Mutating a nanobody against an archaeal DNA-binding protein

The starting design is a 123-residue nanobody set against a DNA-binding protein from Euryarchaeota, possibly a single domain of it. Its CDR1 and CDR2 loops meet an exposed phenylalanine and nearby charged residues, while CDR3 stretches across several helices.

Target: MKREVIIDTNGLMIPGQFGIDIFMELKRLGFDSYVVPRASVRELEKISTQGRGRDSTAAKIALSLLDRCTIVEKEGFADDVIMELATSKEDTVLTSDVELKKRLCSKGVSIVQLRERTHLSL

Starting nanobody: QVKLEESGGGSVQAGGSLRLSCAASGHISFINSMGWFRQVPGKEREGVARISGDGSITWYADSVRDRFTISQDNAKNTVYLQMNSLKLEDTAIYYCTLRYYSSGIYGRFRYVWGQGTQVTVSS

Here is the predicted structure of the unmutated complex.
Amino acid sequence: MKREVIIDTNGLMIPGQFGIDIFMELKRLGFDSYVVPRASVRELEKISTQGRGRDSTAAKIALSLLDRCTIVEKEGFADDVIMELATSKEDTVLTSDVELKKRLCSKGVSIVQLRERTHLSL
Amino acid sequence: QVKLEESGGGSVQAGGSLRLSCAASGHISFINSMGWFRQVPGKEREGVARISGDGSITWYADSVRDRFTISQDNAKNTVYLQMNSLKLEDTAIYYCTLRYYSSGIYGRFRYVWGQGTQVTVSS
């Protein structure tokens, strides 16, 4: 049975920002399917072209990692799309966004987040 | 850090109109979206309207569609909510929200909420 995790934009920035292989970490946690909304791809593209220095570099690294992911073409704002995709305790989202976590937790959705700038955990 | 200031709330009779404004200040690399939530005391906050930073995408709750219009002035980092044909059930505290990119060593998208402005609709 495949375990999927939905990754928000900030989550995809982690490899470039912290030097952490999020896919190795997510596999260690039992996830082997990685889902990203199209809206999050657009957010990364904006950072890559309009950002400077480390921001632009981290976004370009994130974009290069998308071939590891399944992109969902559902329309809407990235966080709203994540809320529509993640509906129960069987769903998992990688996010460090405090407001998104609150919304997801209220539905029983599991959260993966970066801990101590070194690793991912549930 | 980044702050939001709402204005334009107040009291109005049913069928009337109000225009809310929300201005963002502080260091913002770029705006992803701005929007409005509302809350009736004792109930959870609900989304009202949202607009992308470039204005290309808008969203409205079904309860306000065709009565409310969200717009923006990017030169002023300001979002507006034109509320027409107001109903008693529109009475609430209206909160401005901003999702923006904060650049830096660990750049990321962040959310900010305003303090809220009261809208009261009477018969």

Residues are numbered sequentially along each chain, without an antibody numbering scheme. Nothing here is measured in a lab: every structure and outcome comes from a computer prediction. Each variant is built on, and compared with, the best design so far, called the template.

The first variant puts histidine in place of Asn32 in CDR1 and aspartate in place of Tyr101 in CDR3. Asn32 hydrogen bonds to the target's Glu43, while Tyr101 lies against its Ile47 and Asp55, hydrogen bonding to the latter. Computed binding goes down sharply, and no reliable pose emerges. Trading a ring for a negative charge near Asp55 could be costly, but histidine may contribute too.

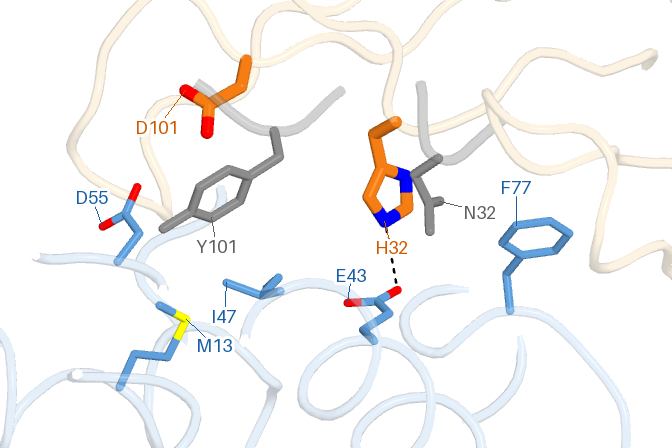
Aspartate in place of Tyr101 and histidine in place of Asn32, with old side chains gray, new ones orange, and target residues including Glu43, Ile47 and Asp55 blue. Each close-up shows one of several predicted models, with close polar atoms joined by dashes; the text goes by what most predictions agree on, which may be fewer bonds.

Next come isoleucine in place of Arg99 and glutamine in place of Arg108, both in CDR3. The arginines form, respectively, a salt bridge with the target's Glu43 and a hydrogen bond to its Ser96 backbone. The pair is predicted to be strongly deleterious. Ile99 only grazes the target's Asp79, and Gln108 rests on its Asn10. Both original interactions are gone, but their importance cannot be separated.

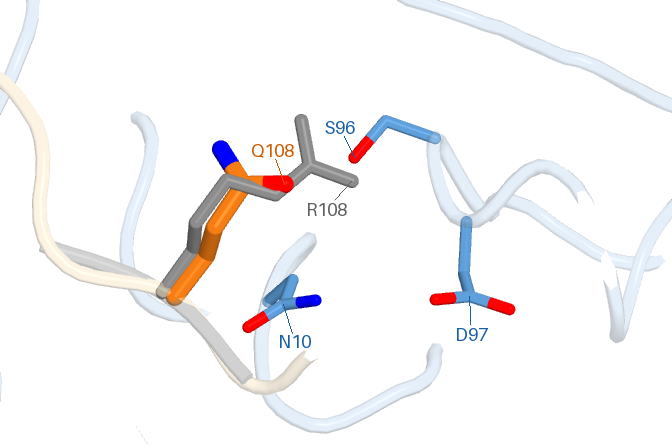
Glutamine in place of Arg108, with the target's Asn10, Ser96 and Asp97.

Leucine in place of Gly104 changes a CDR3 residue whose backbone hydrogen bonds to the target's Asp55. This variant outperforms in silico and becomes the template. Leu104 makes no lasting target contact, but the binder's neighboring Ser103 now hydrogen bonds to Asp55. The benefit may be indirect, with leucine restricting the shapes the loop can take.

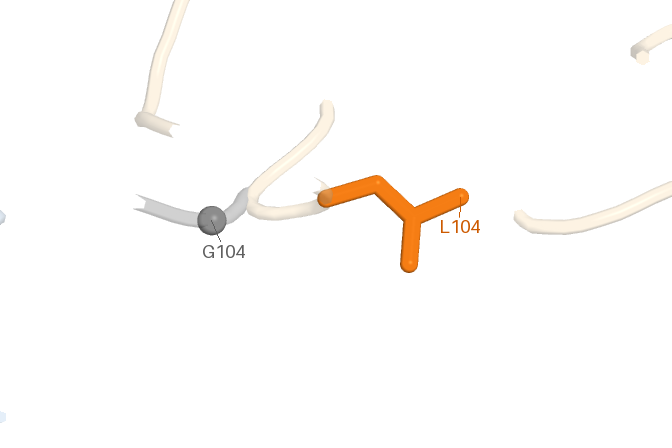
Leucine in place of Gly104, with the old binder laid onto the new pose and no target residue close enough to draw.

Aspartate in place of Tyr106 alters a CDR3 side chain lying against the target's Phe18 and Arg117. Computed binding falls steeply. Asp106 merely brushes the target's Gln17. A short carboxylate probably cannot replace a broad ring, which suits both a phenylalanine and the flat face of an arginine.

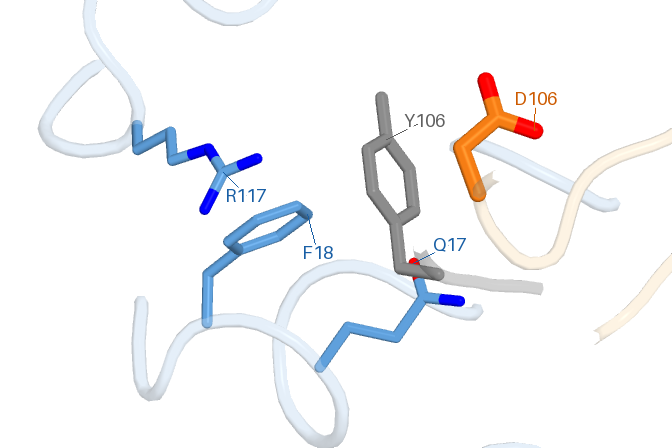
Aspartate in place of Tyr106, with the target's Gln17, Phe18 and Arg117.

Another variant combines tyrosine in place of Arg50 in CDR2 with tryptophan in place of Phe109 in CDR3. Arg50 leans on the target's Phe77 and forms salt bridges with Asp79 and Asp80. Phe109 nestles against the target's Thr9, Glu43 and Ile47, its backbone hydrogen bonding to Asn10. The variant badly underperforms in silico, with no dependable pose. Lost charge pairing, an oversized ring or both could be responsible.

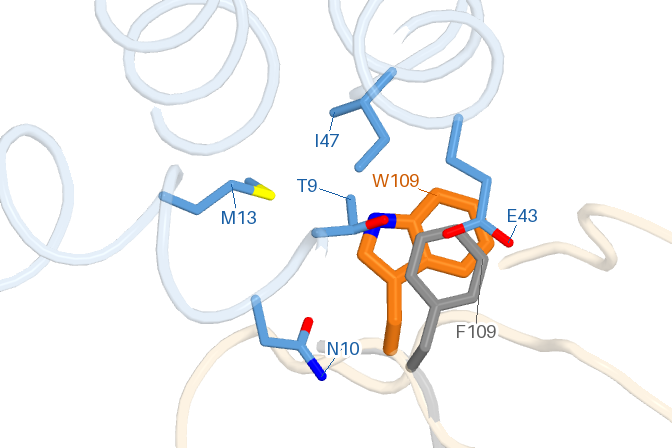
Tryptophan in place of Phe109, with the target's Thr9, Asn10, Met13, Glu43 and Ile47.

Leucine in place of Phe109 changes that same nestled ring on its own. Computed binding goes far down. The pose shifts, Leu109 ends up against the target's Asp97, and the binder's Arg99 and Tyr101 let go of Glu43 and Asp55. Hydrophobicity alone seems insufficient here, and phenylalanine's size and flat shape probably help seat the loop.

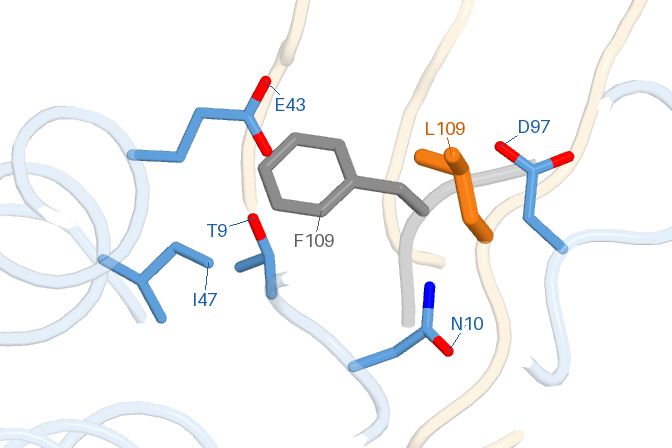
Leucine in place of Phe109, with the target's Thr9, Asn10, Glu43, Ile47 and Asp97.

Tyrosine in place of Phe30 in CDR1 comes with serine in place of Gly107 in CDR3. Phe30 touches the target's Lys46 and Ile47, and the Gly107 backbone hydrogen bonds to its Gln17. The combination is predicted to be highly deleterious. Tyr30 keeps Lys46, but Ser107 bonds to Asp55 instead of Gln17, and the binder's Ser103 and Phe109 lose their hydrogen bonds. A side chain at 107 may displace the loop, though this pair cannot establish that.

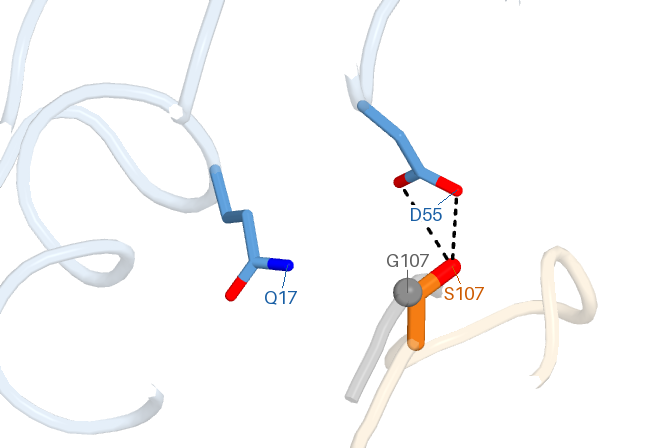
Serine in place of Gly107, with the target's Gln17 and Asp55.

Proline in place of Ser52 in CDR2 is paired with leucine in place of Arg108. Ser52 sits against the target's Phe77, and in this template Arg108 only skims its Asn10. Computed binding drops heavily. Pro52 still meets Phe77 and Leu108 rests on Asn10, while the binder's Ser103 and Trp113 lose hydrogen bonds to the target's Asp55 and Glu99. The local contacts do not explain so large a loss.

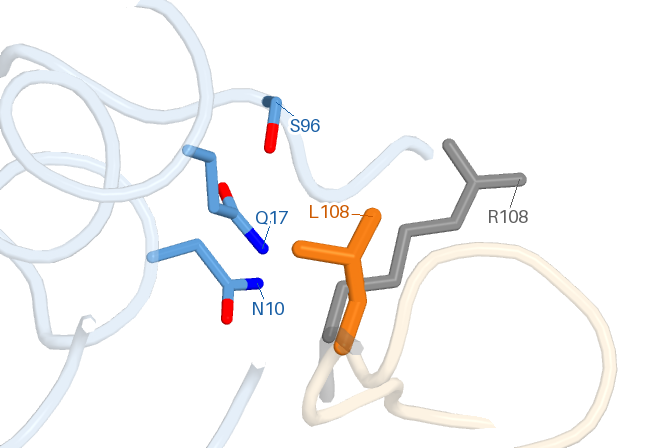
Leucine in place of Arg108, with the target's Asn10, Gln17 and Ser96.

Threonine in place of Ser52 and alanine in place of Gly107 each add a methyl group, at residues contacting the target's Phe77 and Gln17. The variant underperforms in silico by a wide margin. Both contacts survive, but Ala107 now presses on the target's Asp55, which loses its bond to the binder's Ser103. Serine at 107 came with that same loss, hinting at crowding, although threonine could also be at fault.

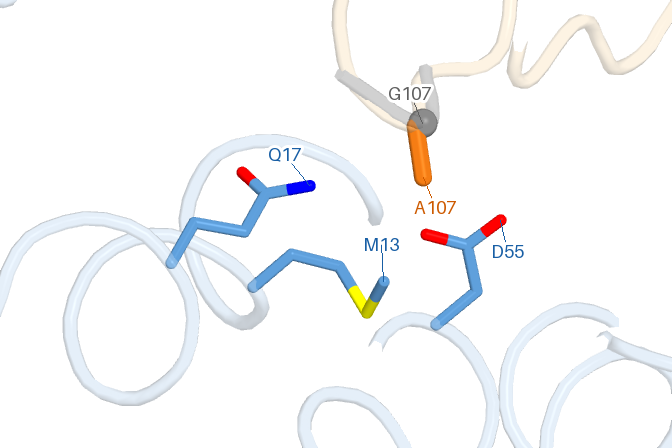
Alanine in place of Gly107, with the target's Met13, Gln17 and Asp55.

Tyrosine in place of Arg99 joins glycine in place of Tyr101. The old residues contact the target's Glu43 and Asp79, and its Ile47 and Asp55, respectively. Computed binding goes down drastically, and no trustworthy pose is found. This again follows removal of the ring at 101, but a bulky tyrosine at 99 is another possible cause.

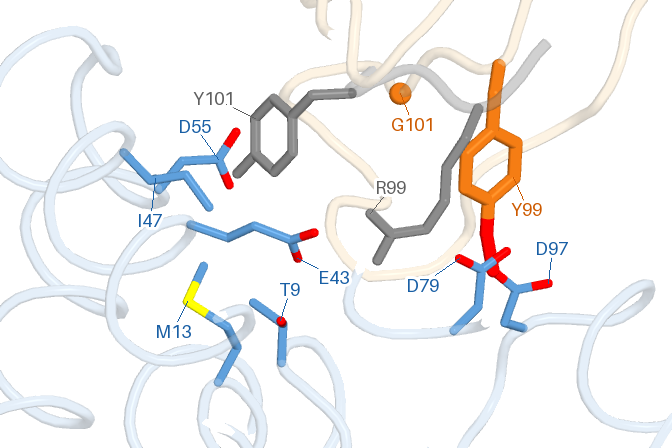
Tyrosine in place of Arg99 and glycine in place of Tyr101, with target residues including Glu43, Ile47, Asp55 and Asp79.

Aspartate in place of Asn32 swaps the amide that hydrogen bonds to the target's Glu43 for a carboxylate. It is predicted to be severely deleterious. Asp32 sits close to Glu43, and since its shape hardly differs from asparagine's, the likely cause is repulsion where there was a hydrogen bond donor.

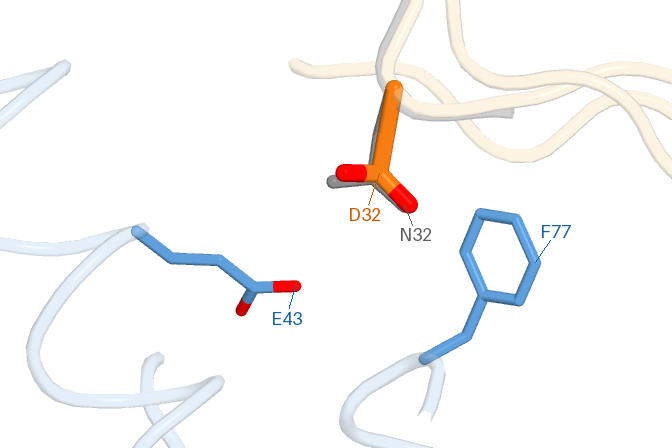
Aspartate in place of Asn32, with the target's Glu43 and Phe77.

Histidine in place of Arg99 arrives with valine in place of Ile105, also in CDR3. Arg99 pairs with the target's Glu43 and touches Asp79, while Ile105 just grazes its Arg117. Computed binding goes up, and both mutations join Leu104 in the template. His99 has little contact with Glu43, and Val105 remains marginal. Elsewhere, the binder's Asn32 bonds to the target's Lys46, Phe37 meets Arg103, and Tyr111 bonds to the Asp79 backbone, while contacts with Glu99 loosen. The salt bridge appears dispensable, and the gain may reflect this resettling, though neither mutation can be credited alone.

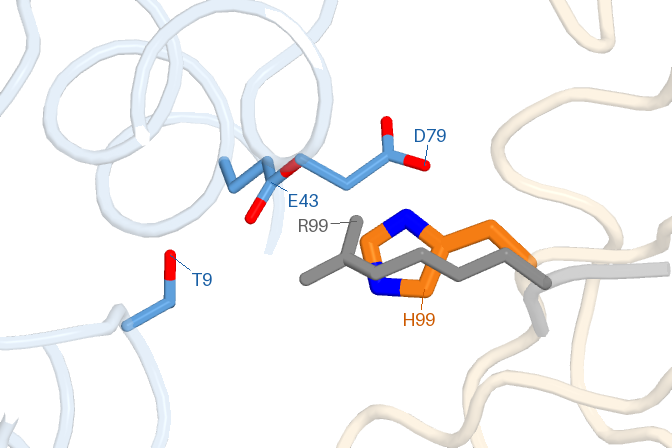
Histidine in place of Arg99, with the target's Thr9, Glu43 and Asp79.

Phenylalanine in place of Tyr111 removes a hydroxyl in CDR3. The tyrosine lies against the target's Asp79, Asp97 and Leu100, hydrogen bonding to the Asp79 backbone and, through its own backbone, to Asp97. The variant greatly underperforms in silico. Phe111 keeps the Asp97 bond and lies against Asp79 and Glu99, but the bond to Asp79 is gone. The hydroxyl probably anchors the ring in this polar setting.

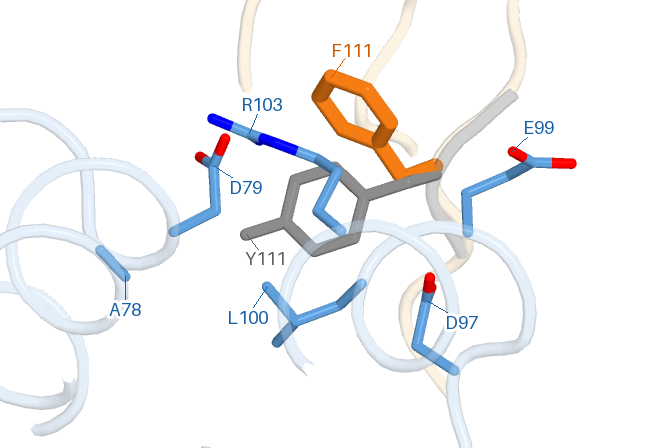
Phenylalanine in place of Tyr111, with target residues including Asp79, Asp97, Glu99 and Leu100.

Tyrosine in place of Phe30 returns by itself, at a ring now resting on the target's Lys46. It is predicted to be neutral and is not kept. Tyr30 holds that contact, although the binder's Asn32 loses its bond to Lys46. This points toward Ser107 as the trouble in the earlier pair, with the caveat that the template has since changed.

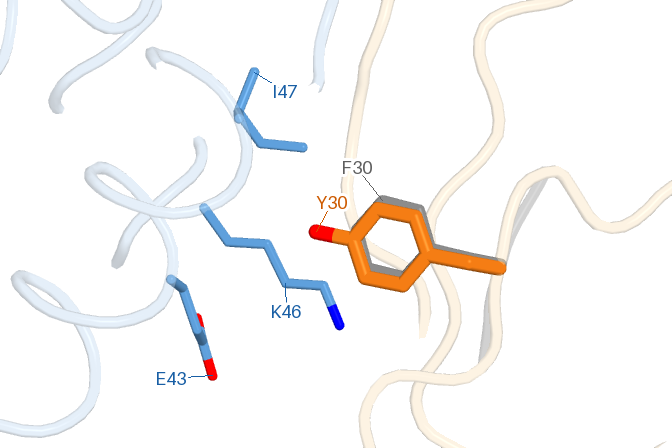
Tyrosine in place of Phe30, with the target's Glu43, Lys46 and Ile47.

Leucine in place of Ser33 in CDR1 accompanies isoleucine in place of Arg108. Ser33 touches the target's Phe77, and Arg108 lightly brushes its Asn10. Computed binding plunges, leaving no credible pose. Leucine may crowd Phe77, but every variant replacing Arg108 has also fared poorly, always alongside another mutation.

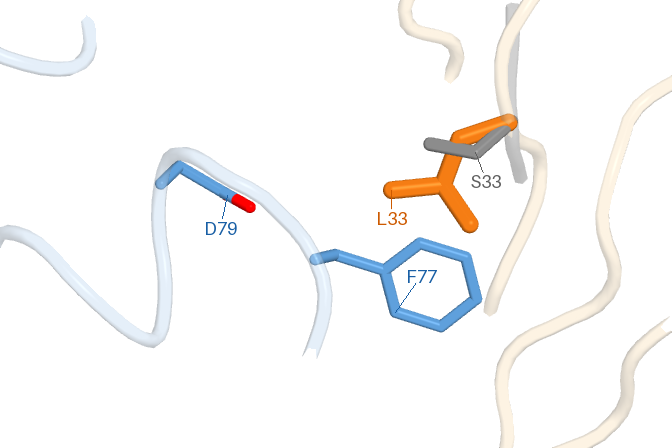
Leucine in place of Ser33, with the target's Phe77 and Asp79.

Tryptophan in place of Val105 enlarges a residue that scarcely reaches the target's Arg117. Computed binding stays about level, so the template stands. Trp105 makes a backbone hydrogen bond to the target's Arg54, but its ring finds no steady partner, suggesting a tolerant position at the edge of the interface.

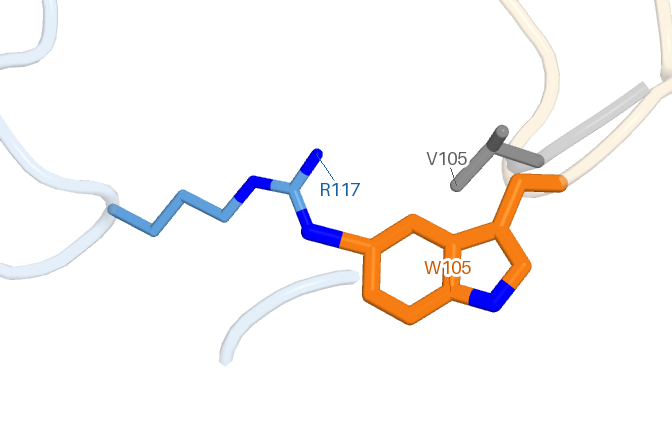
Tryptophan in place of Val105, with the target's Arg117.

Tryptophan in place of Tyr101 changes the ring that covers the target's Ile47 and hydrogen bonds to its Asp55. The variant performs about the same in silico and is not adopted. Trp101 lies against both residues without the hydrogen bond. Together with the aspartate and glycine variants, this suggests that aromatic packing matters more here than the hydroxyl.

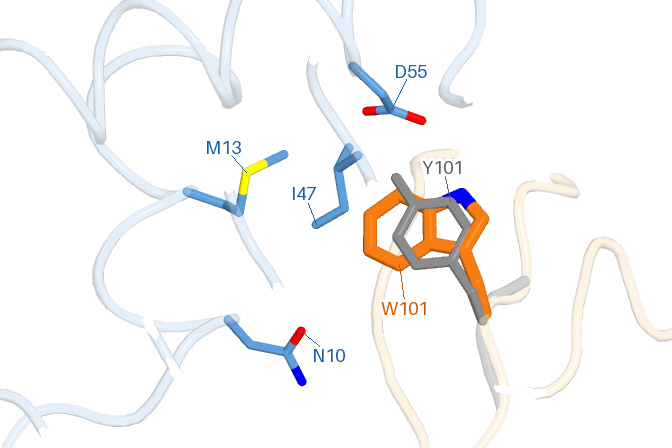
Tryptophan in place of Tyr101, with the target's Asn10, Met13, Ile47 and Asp55.

The best design overall carries histidine in place of Arg99, leucine in place of Gly104 and valine in place of Ile105. It far outperforms the start in silico, and its interface is predicted with confidence.

Final nanobody: QVKLEESGGGSVQAGGSLRLSCAASGHISFINSMGWFRQVPGKEREGVARISGDGSITWYADSVRDRFTISQDNAKNTVYLQMNSLKLEDTAIYYCTLHYYSSLVYGRFRYVWGQGTQVTVSS

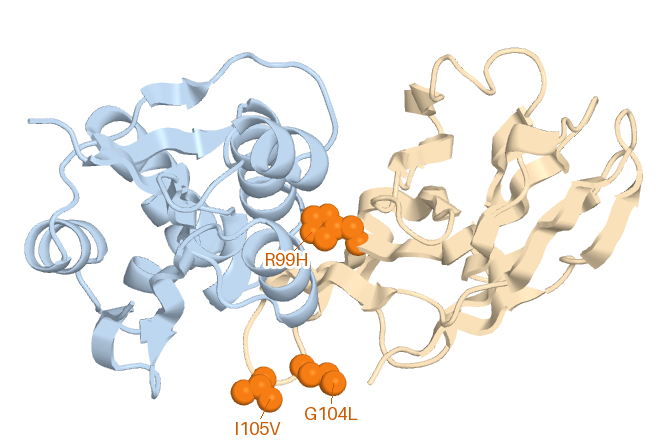
The whole final complex, with the target pale blue, the binder pale orange, and side chains that differ from the start as orange spheres.

Against this target, the predictions favor aromatic side chains along CDR3: phenylalanine at 109 against the target's Thr9, Glu43 and Ile47, tyrosine at 106 against Phe18 and Arg117, tyrosine at 111 bonding to the Asp79 backbone, and tyrosine or tryptophan at 101 over Ile47 and Asp55. Near the target's Glu43, they favor a neutral hydrogen bond donor, the binder's Asn32. Leucine at 104 seems to help indirectly, histidine at 99 is favored in company with valine at 105, and positions 30 and 105 have room for alternatives.

On less direct evidence, the predictions favor keeping the binder's Gly107 and Arg108, its Arg50 facing the target's Asp79 and Asp80, and its small Ser33 and Ser52 by Phe77. What they disfavor most clearly is a negative charge at binder position 32 or 106, trading the ring at 109 for leucine, and losing the hydroxyl at 111.